Mutating a nanobody against a GlcG/HbpS family protein

The target is a GlcG/HbpS family heme-binding protein from Sodalis.

Target sequence: MWDKNASPIARYTLNDKAAIHMVADIIEAISADPATSGLAAAIVGAGGELVAFGAHHSCPPLPRLLAQRKAYTALMLRRSTRIVQEDVRSGSLDMSVLNDPRLLPMPGGEPVFINGTVVGAIGISGLTAEKDIELAHYWAAQFS

Starting nanobody, numbered sequentially rather than by an antibody scheme: EVQLVESGGGLVQAGGSLRLSCVASGITISRLVFAWYRQPPGNERDWVATIGAYSIFYADSVKGRFTVSRDNAKNTLYLQMNSLEPEDTATYYCWDFAREIWGQGTLVTVSS

The predicted pose of the binder on its target:
């Protein structure tokens, strides 16, 4: 017998308009530098669902997919995908036992925490690994 | 050559207000991403706020007290600082995201 009077439990996730505007700002900022190679940016909410996506027109197809998987991985494992990659390389994490083909131990994904609660994640792909990491970290920090 | 020049810093008592300016030359600031950082004495630079074409973001420590804006006609960014606390004492810098260019900074001292 369930308690039909129980209130639902609120769950925190990213504001969808804020996520869409952030992706637009990322693309605008990269487009202002004519030397910029193409990048893609993806933001997932607290359930791993895609909330926002954008890519520079010069971004090849593969980074567009990788940005989404980087965001998903950072959310699901609650850590930077740079750290996920280190854990896989050291043997402390075995991705195969997680049995999720969307997981990607590739740097450029960052979780977003608000008041200690993970509410989403961002993934950046299409530049060097160092630049993908820097941008993902910078933009994830803007939500806090 | 792109340059950013901050101004408006000074000595202010706790609870007071200041408005900082960042004048850009060599670029048009409209729709570009800029940030304000601050460096407290003896510490590393801390992020304060970001202004983009579509969004503005604030560090938790300044939300509700600080407001960023831009005046495209004057090619100038602003940081309005209200309800200042001694912990806000720092050199404040503006930063161009795309070009990774810093201004020279302007010192804000908040006395108790």
């Amino acid at each position: 017998m369930w308690d039909k009077n129980a209130s639902p439990i609120a769950r925190y996730t990213l504001n969808d308009k804020a996520a869409i505007h952030m992706v637009a700002d990322i693309i605008e900022a990269i487009s202002a530098d004519p030397a910029t190679s193409g990048l893609a940016a993806a933001i997932v909410g607290a359930g791993g669902e895609l909330v926002a996506f954008g890519a520079h027109h010069s971004c090849p197809p593969l980074p567009r997919l990788l940005a989404q998987r980087k965001a998903y991985t950072a959310l699901m494992l609650r850590r930077s995908t740079r750290i996920v990659q280190e854990d896989v390389r050291s043997g402390s994490l075995d991705m195969s036992v997680l049995n999720d083909p969307r997981l990607l131990p590739m740097p450029g994904g960052e979780p977003v925490f608000i008041n200690g609660t993970v509410v989403g994640a961002i993934g950046i792909s299409g530049l060097t690994a160092e630049k993908d990491i820097e941008l993902a970290h910078y933009w994830a920090a803007q939500f806090s | 050559e792109v340059q950013l020049v901050e101004s408006g810093g000074g000595l202010v008592q706790a609870g007071g207000s200041l408005r900082l300016s960042c004048v850009a030359s060599g670029i048009t600031i409209s729709r570009l991403v800029f940030a304000w950082y601050r460096q407290p004495p003896g510490n590393e630079r801390d992020w304060v706020a970001t202004i983009g074409a579509y969004s503005i973001f604030y560090a938790d420590s300044v939300k509700g007290r600080f407001t960023v804006s831009r005046d495209n006609a004057k090619n100038t960014l602003y940081l309005q600082m209200n309800s200042l606390e001694p912990e806000d004492t720092a050199t404040y810098y503006c930063w161009d995201f795309a070009r990774e260019i810093w201004g020279q900074g302007t010192l804000v001292t908040v006395s108790s």

All structures and effects described here come from computation, not from experiment.

Round 1 puts glutamine in place of Tyr54 and proline in place of Ser55, both in the nanobody's CDR2 loop. Predicted binding is much weaker, and the variant has no reliable placement. Both original residues hydrogen bond to the target's Asp25, and Tyr54 also rests against its His21 and Ala24. Proline lacks serine's hydroxyl and backbone NH, a plausible cause, though neither mutation is tested alone.

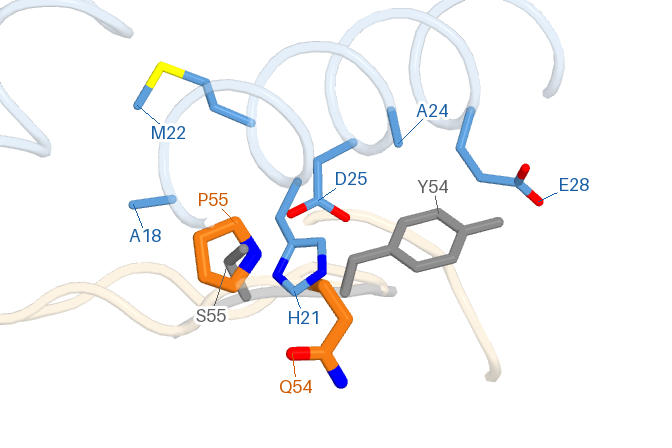
Gln54 and Pro55 overlaid on the parent's pose near the target's His21 and Asp25, with old side chains gray, new ones orange and target residues blue. The close-ups each come from a single predicted structure, whose polar contacts are dashed; some don't hold up in repeat predictions, and the text doesn't count them.

Round 2 tries asparagine in place of Gly52 and threonine in place of Tyr58, again in CDR2. The pair makes predicted binding much weaker. Gly52 only grazes the target's Asp25, as Tyr58 does its Ser144, and the variant cannot be placed with confidence. Asparagine may need room that glycine leaves free.

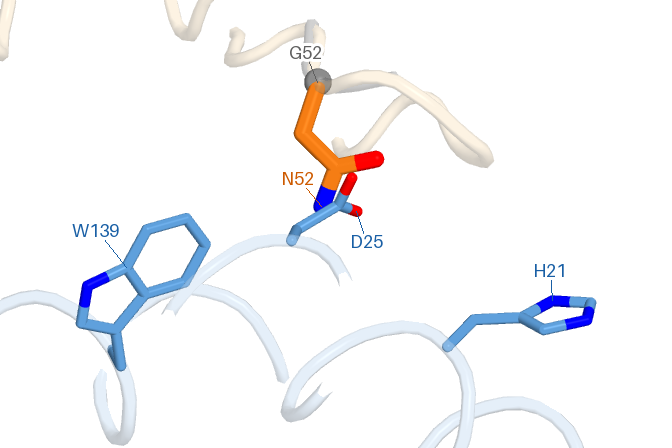
Asn52 overlaid on the parent's pose, with the target's His21, Asp25 and Trp139.

In round 3, lysine in place of Arg31 in CDR1 leaves predicted binding about the same. Arginine forms a salt bridge with the target's Glu28, whereas lysine keeps the charge but hardly reaches it. That bridge appears dispensable.

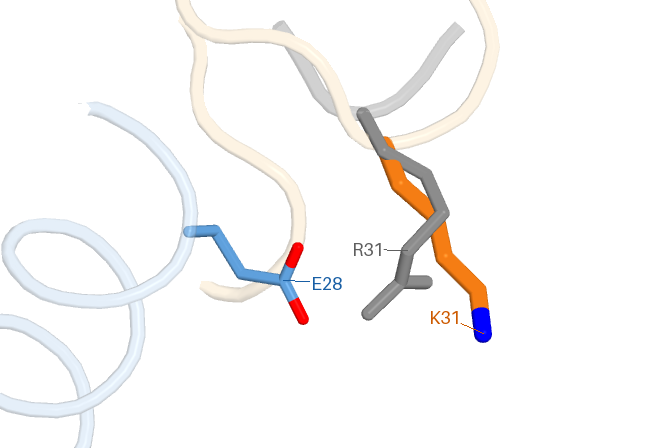
Lysine in place of Arg31, beside the target's Glu28.

Round 4 has phenylalanine in place of Tyr54, and predicted binding is essentially unchanged. The ring still lies against the target's His21, Ala24 and Asp25, and the backbone hydrogen bond to Asp25 survives. Tyrosine's hydroxyl seems to add little.

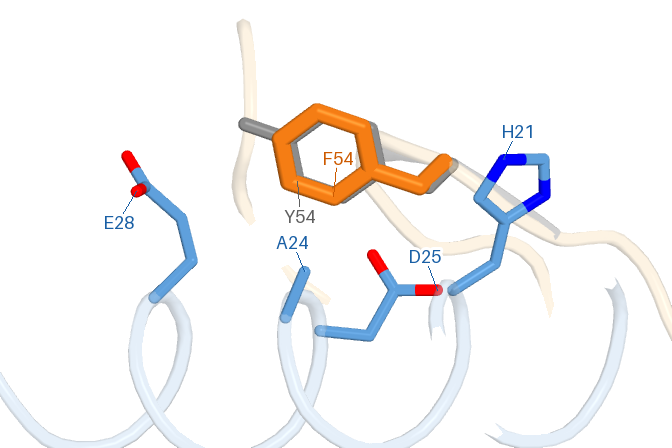
Phenylalanine in place of Tyr54, with the target's His21, Ala24 and Asp25.

Round 5 combines glycine in place of Arg31 with leucine in place of Phe97 in CDR3. Predicted binding stays level. Glycine gives up the salt bridge to the target's Glu28. Leucine keeps phenylalanine's contacts with the target's Tyr138 and Trp139 but loses Ala29 and Leu135, so a smaller nonpolar side chain seems adequate here.

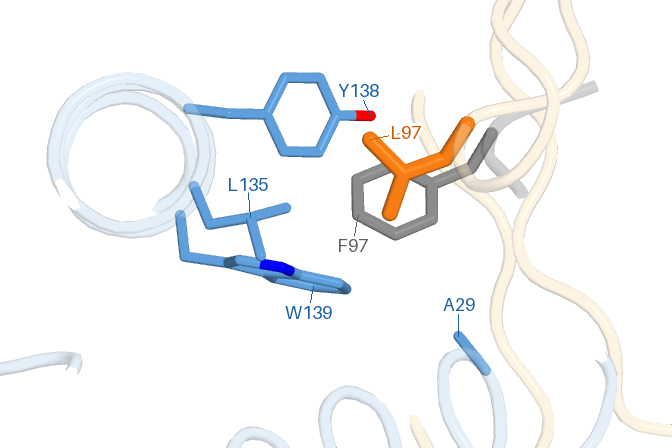
Leucine in place of Phe97, with the target's Ala29, Leu135, Tyr138 and Trp139.

With leucine in place of Phe57 in CDR2, round 6 gives weaker predicted binding. Phenylalanine sits against the target's Met22 and Gln142, while the leucine variant finds no dependable binding position. This spot may need the broad, flat face of a ring.

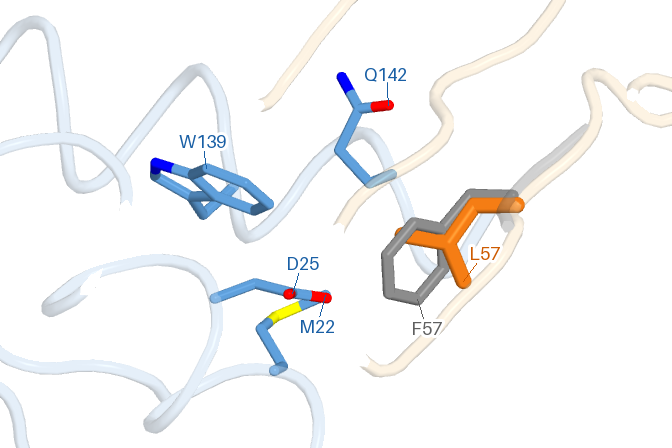
Leucine in place of Phe57, with the target's Met22, Trp139 and Gln142.

Round 7 puts tryptophan in place of Thr50 in CDR2. Predicted binding becomes much weaker, with no trustworthy model of the complex. Threonine hydrogen bonds to the target's Tyr138 and Gln142. Tryptophan removes the hydroxyl and probably crowds those same residues.

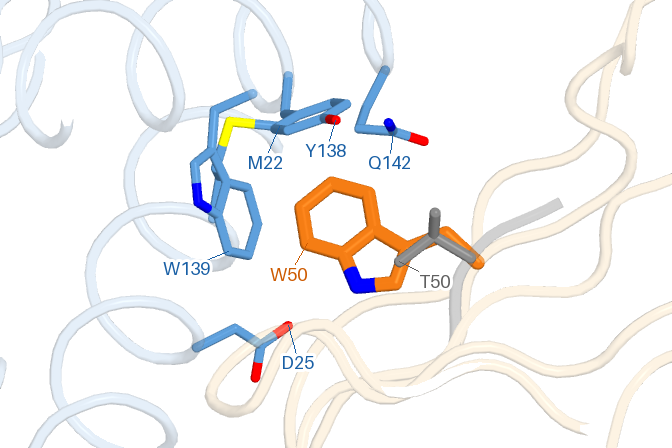
Tryptophan in place of Thr50, with the target's Tyr138, Trp139 and Gln142.

Round 8 pairs tyrosine in place of Arg31 with asparagine in place of Gly52, and predicted binding is far weaker. How this variant would sit is uncertain. Tyrosine cannot form arginine's salt bridge to the target's Glu28, but earlier variants tolerate that loss. Suspicion falls on the asparagine near the target's Asp25, shared with round 2, though it is never tested alone.

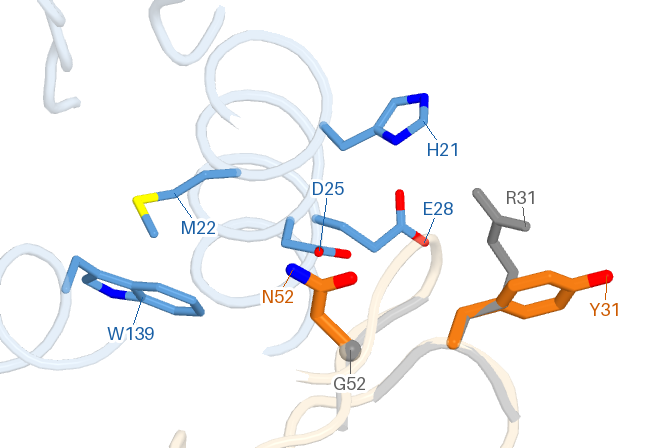
Tyr31 and Asn52 overlaid on the parent's pose, with the target's Asp25, Glu28 and Trp139.

Round 9 brings tyrosine in place of both Thr50 and Ala53 in CDR2. Predicted binding is much weaker. The parent's hydrogen bonds run from Thr50 to the target's Tyr138 and Gln142, and from the Ala53 backbone to its Asp25, but the variant has no convincing arrangement to compare. Crowding at position 50 would fit round 7, although either tyrosine could be responsible.

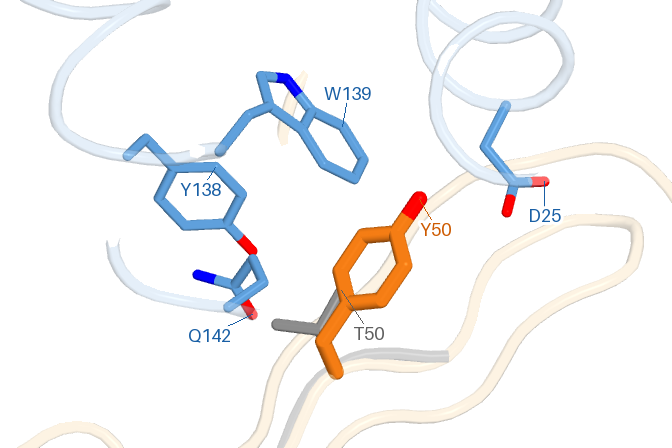
Tyr50 overlaid on the parent's pose, with the target's Tyr138, Trp139 and Gln142.

In round 10, lysine in place of Gly52 makes predicted binding far weaker. A positive charge beside the target's Asp25 might look attractive, yet the variant cannot be reliably positioned. The space next to glycine is probably too tight for so long a side chain.

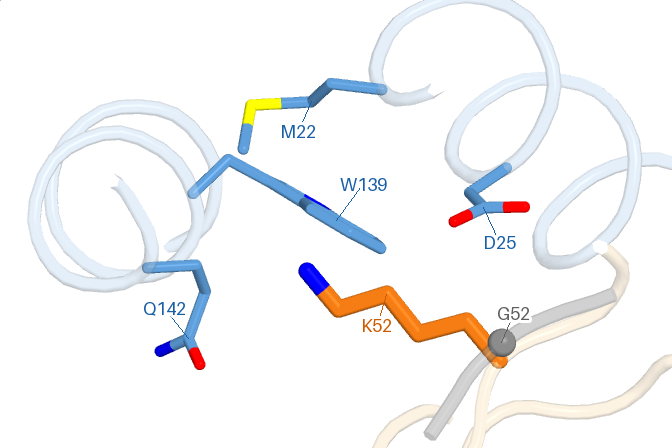
Lysine in place of Gly52, with the target's Met22, Asp25 and Trp139.

Round 11 tests tryptophan in place of Tyr58, with no real change in predicted binding. Tyrosine only brushes the target's Ser144, and tryptophan makes no consistent contact, suggesting that this position lies outside the working interface.

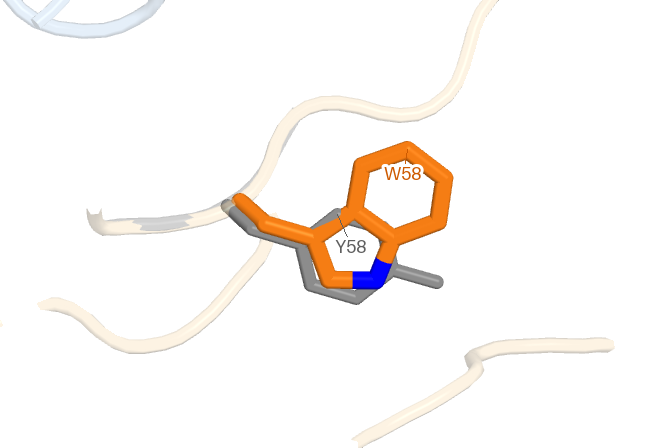
Tryptophan in place of Tyr58, with no target residue near enough to draw.

Round 12 uses valine in place of Tyr54 and asparagine in place of Tyr58. Predicted binding is comparable to the parent's. Valine loses the target's Ala24 but retains His21 and the backbone bond to Asp25, while asparagine stays marginal to Ser144. Elsewhere, the nanobody's Ala53 and Phe57 pick up the target's Glu28 and Trp139, respectively. Position 54 apparently does not need a ring. No mutation so far is carried forward.

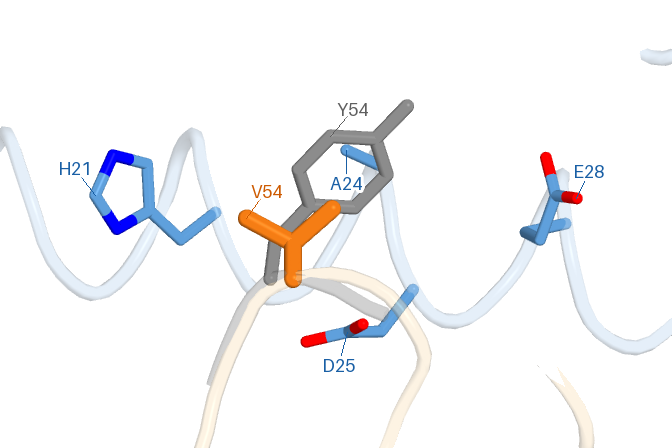
Valine in place of Tyr54, with the target's His21, Ala24 and Asp25.

Round 13 puts alanine in place of Gly52, and predicted binding is stronger. Where glycine scarcely meets the target's Asp25, alanine nestles against both Asp25 and Trp139. The nanobody's Ala53 also gains contact with the target's Glu28, although framework residue Trp47 loses its hydrogen bond to the target's Gln142. A methyl group seems to fill a gap too small for asparagine or lysine. This variant becomes the parent sequence.

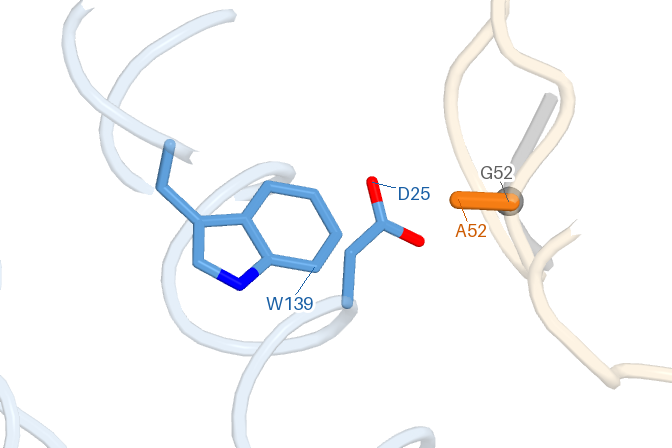
Alanine in place of Gly52, with the target's Asp25 and Trp139.

Round 14 adds leucine in place of both Tyr54 and Phe97. The result is stronger predicted binding. Leu54 preserves tyrosine's contacts with the target's Ala24 and Asp25, including the backbone bond. Leu97 trades the target's Ala29 for Trp139 while holding Leu135 and Tyr138. In CDR1, Arg31 and Leu32 now reach the target's Ala32, and Leu32 also meets its Asp33. The smaller side chains may let the nanobody settle differently, but their contributions cannot be separated. Both join the parent sequence.

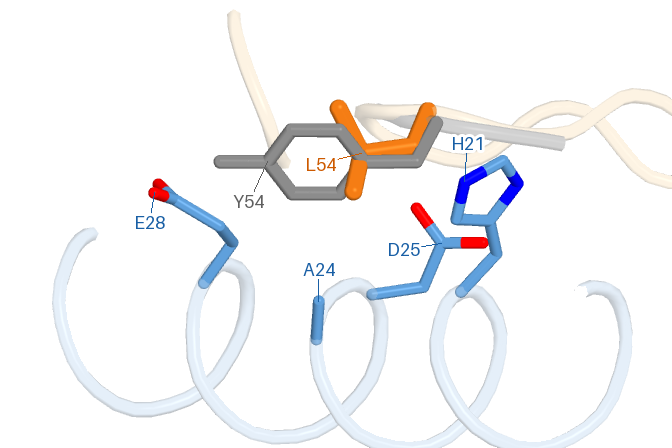
Leucine in place of Tyr54, with the target's His21, Ala24 and Asp25.

In round 15, leucine in place of Ala35 in CDR1 gives much weaker predicted binding and no credible placement. Alanine makes only faint contact with the target's Tyr138. Leucine may collide with that ring or disturb the nanobody's own packing, and the parent keeps alanine.

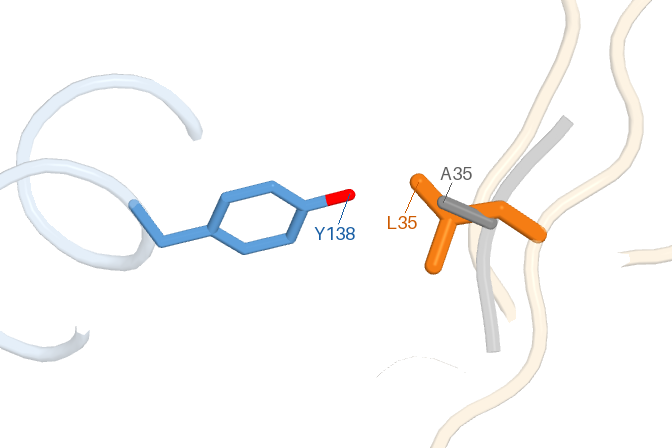
Leucine in place of Ala35, beside the target's Tyr138.

Round 16 introduces lysine in place of Ala53 and tyrosine in place of Ala98 in CDR3. Together they make predicted binding stronger. Lys53 keeps the backbone bond to the target's Asp25 and adds a salt bridge to Glu28. Tyr98 gives up alanine's backbone bond to the target's Lys131 but covers its nonpolar Ala29, Ile30 and Leu135. The nanobody's Leu32 loses the target's Ala32 and Asp33, and Phe57 loses Trp139. Charge pairing and added nonpolar burial could each explain the gain, and both mutations enter the parent sequence.

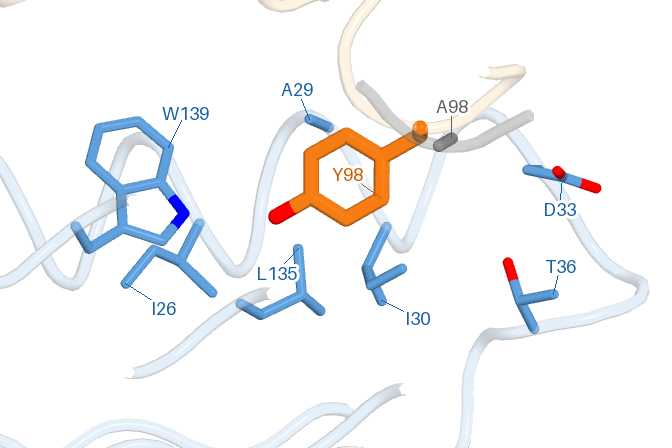
Tyrosine in place of Ala98, with the target's Ala29, Ile30 and Leu135.

Round 17 tries serine in place of Lys53 and histidine in place of Leu54. Predicted binding comes out weaker. Serine reduces the salt bridge with the target's Glu28 to a hydrogen bond. Histidine keeps leucine's contacts with the target's His21 and Asp25 and adds Ala24, and both backbone bonds to Asp25 remain. The lost charge is a likely cause, though a more polar residue at 54 may contribute. Neither mutation is kept.

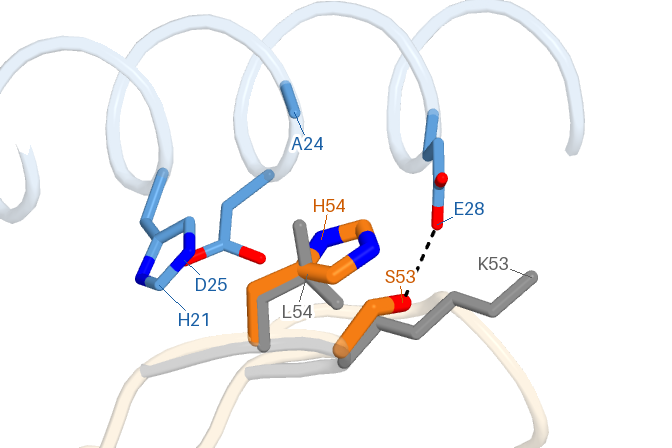
Serine in place of Lys53 and histidine in place of Leu54, with the target's His21, Asp25 and Glu28.

The best design is therefore the one from round 16, carrying Ala52, Lys53, Leu54, Leu97 and Tyr98. Its predicted binding is much stronger than the starting nanobody's, and its interface is modelled with confidence.

Final sequence: EVQLVESGGGLVQAGGSLRLSCVASGITISRLVFAWYRQPPGNERDWVATIAKLSIFYADSVKGRFTVSRDNAKNTLYLQMNSLEPEDTATYYCWDLYREIWGQGTLVTVSS

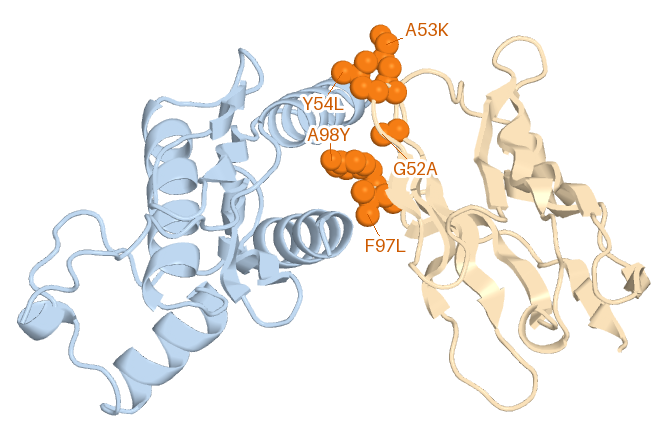
The whole final complex, with the target pale blue, the nanobody pale orange and side chains that differ from the start as orange spheres.

The predictions favor a binder that grips the target's Asp25 with the backbone of CDR2 positions 53 to 55 and the hydroxyl of Ser55. Around that anchor, they favor alanine at 52, a nonpolar or aromatic residue at 54, and phenylalanine at 57 against the target's Met22 and Gln142. Position 50 suits a small hydrogen-bonding threonine facing the target's Tyr138 and Gln142.

From CDR3, Trp95, Leu97 and Tyr98 cover the target's hydrophobic surface of Ala29, Ile30, Leu135, Tyr138 and Trp139. Lys53 and Glu100 pair with the target's Glu28 and Lys131, respectively. Lys53, Leu54, Leu97 and Tyr98 are supported only as members of paired mutations, and Trp95 and Glu100 are never varied.

Nanobody positions 31 and 58 appear tolerant. The predictions argue against bulk at 35 and 50, anything larger than alanine at 52, leucine at 57 and, less certainly, proline at 55.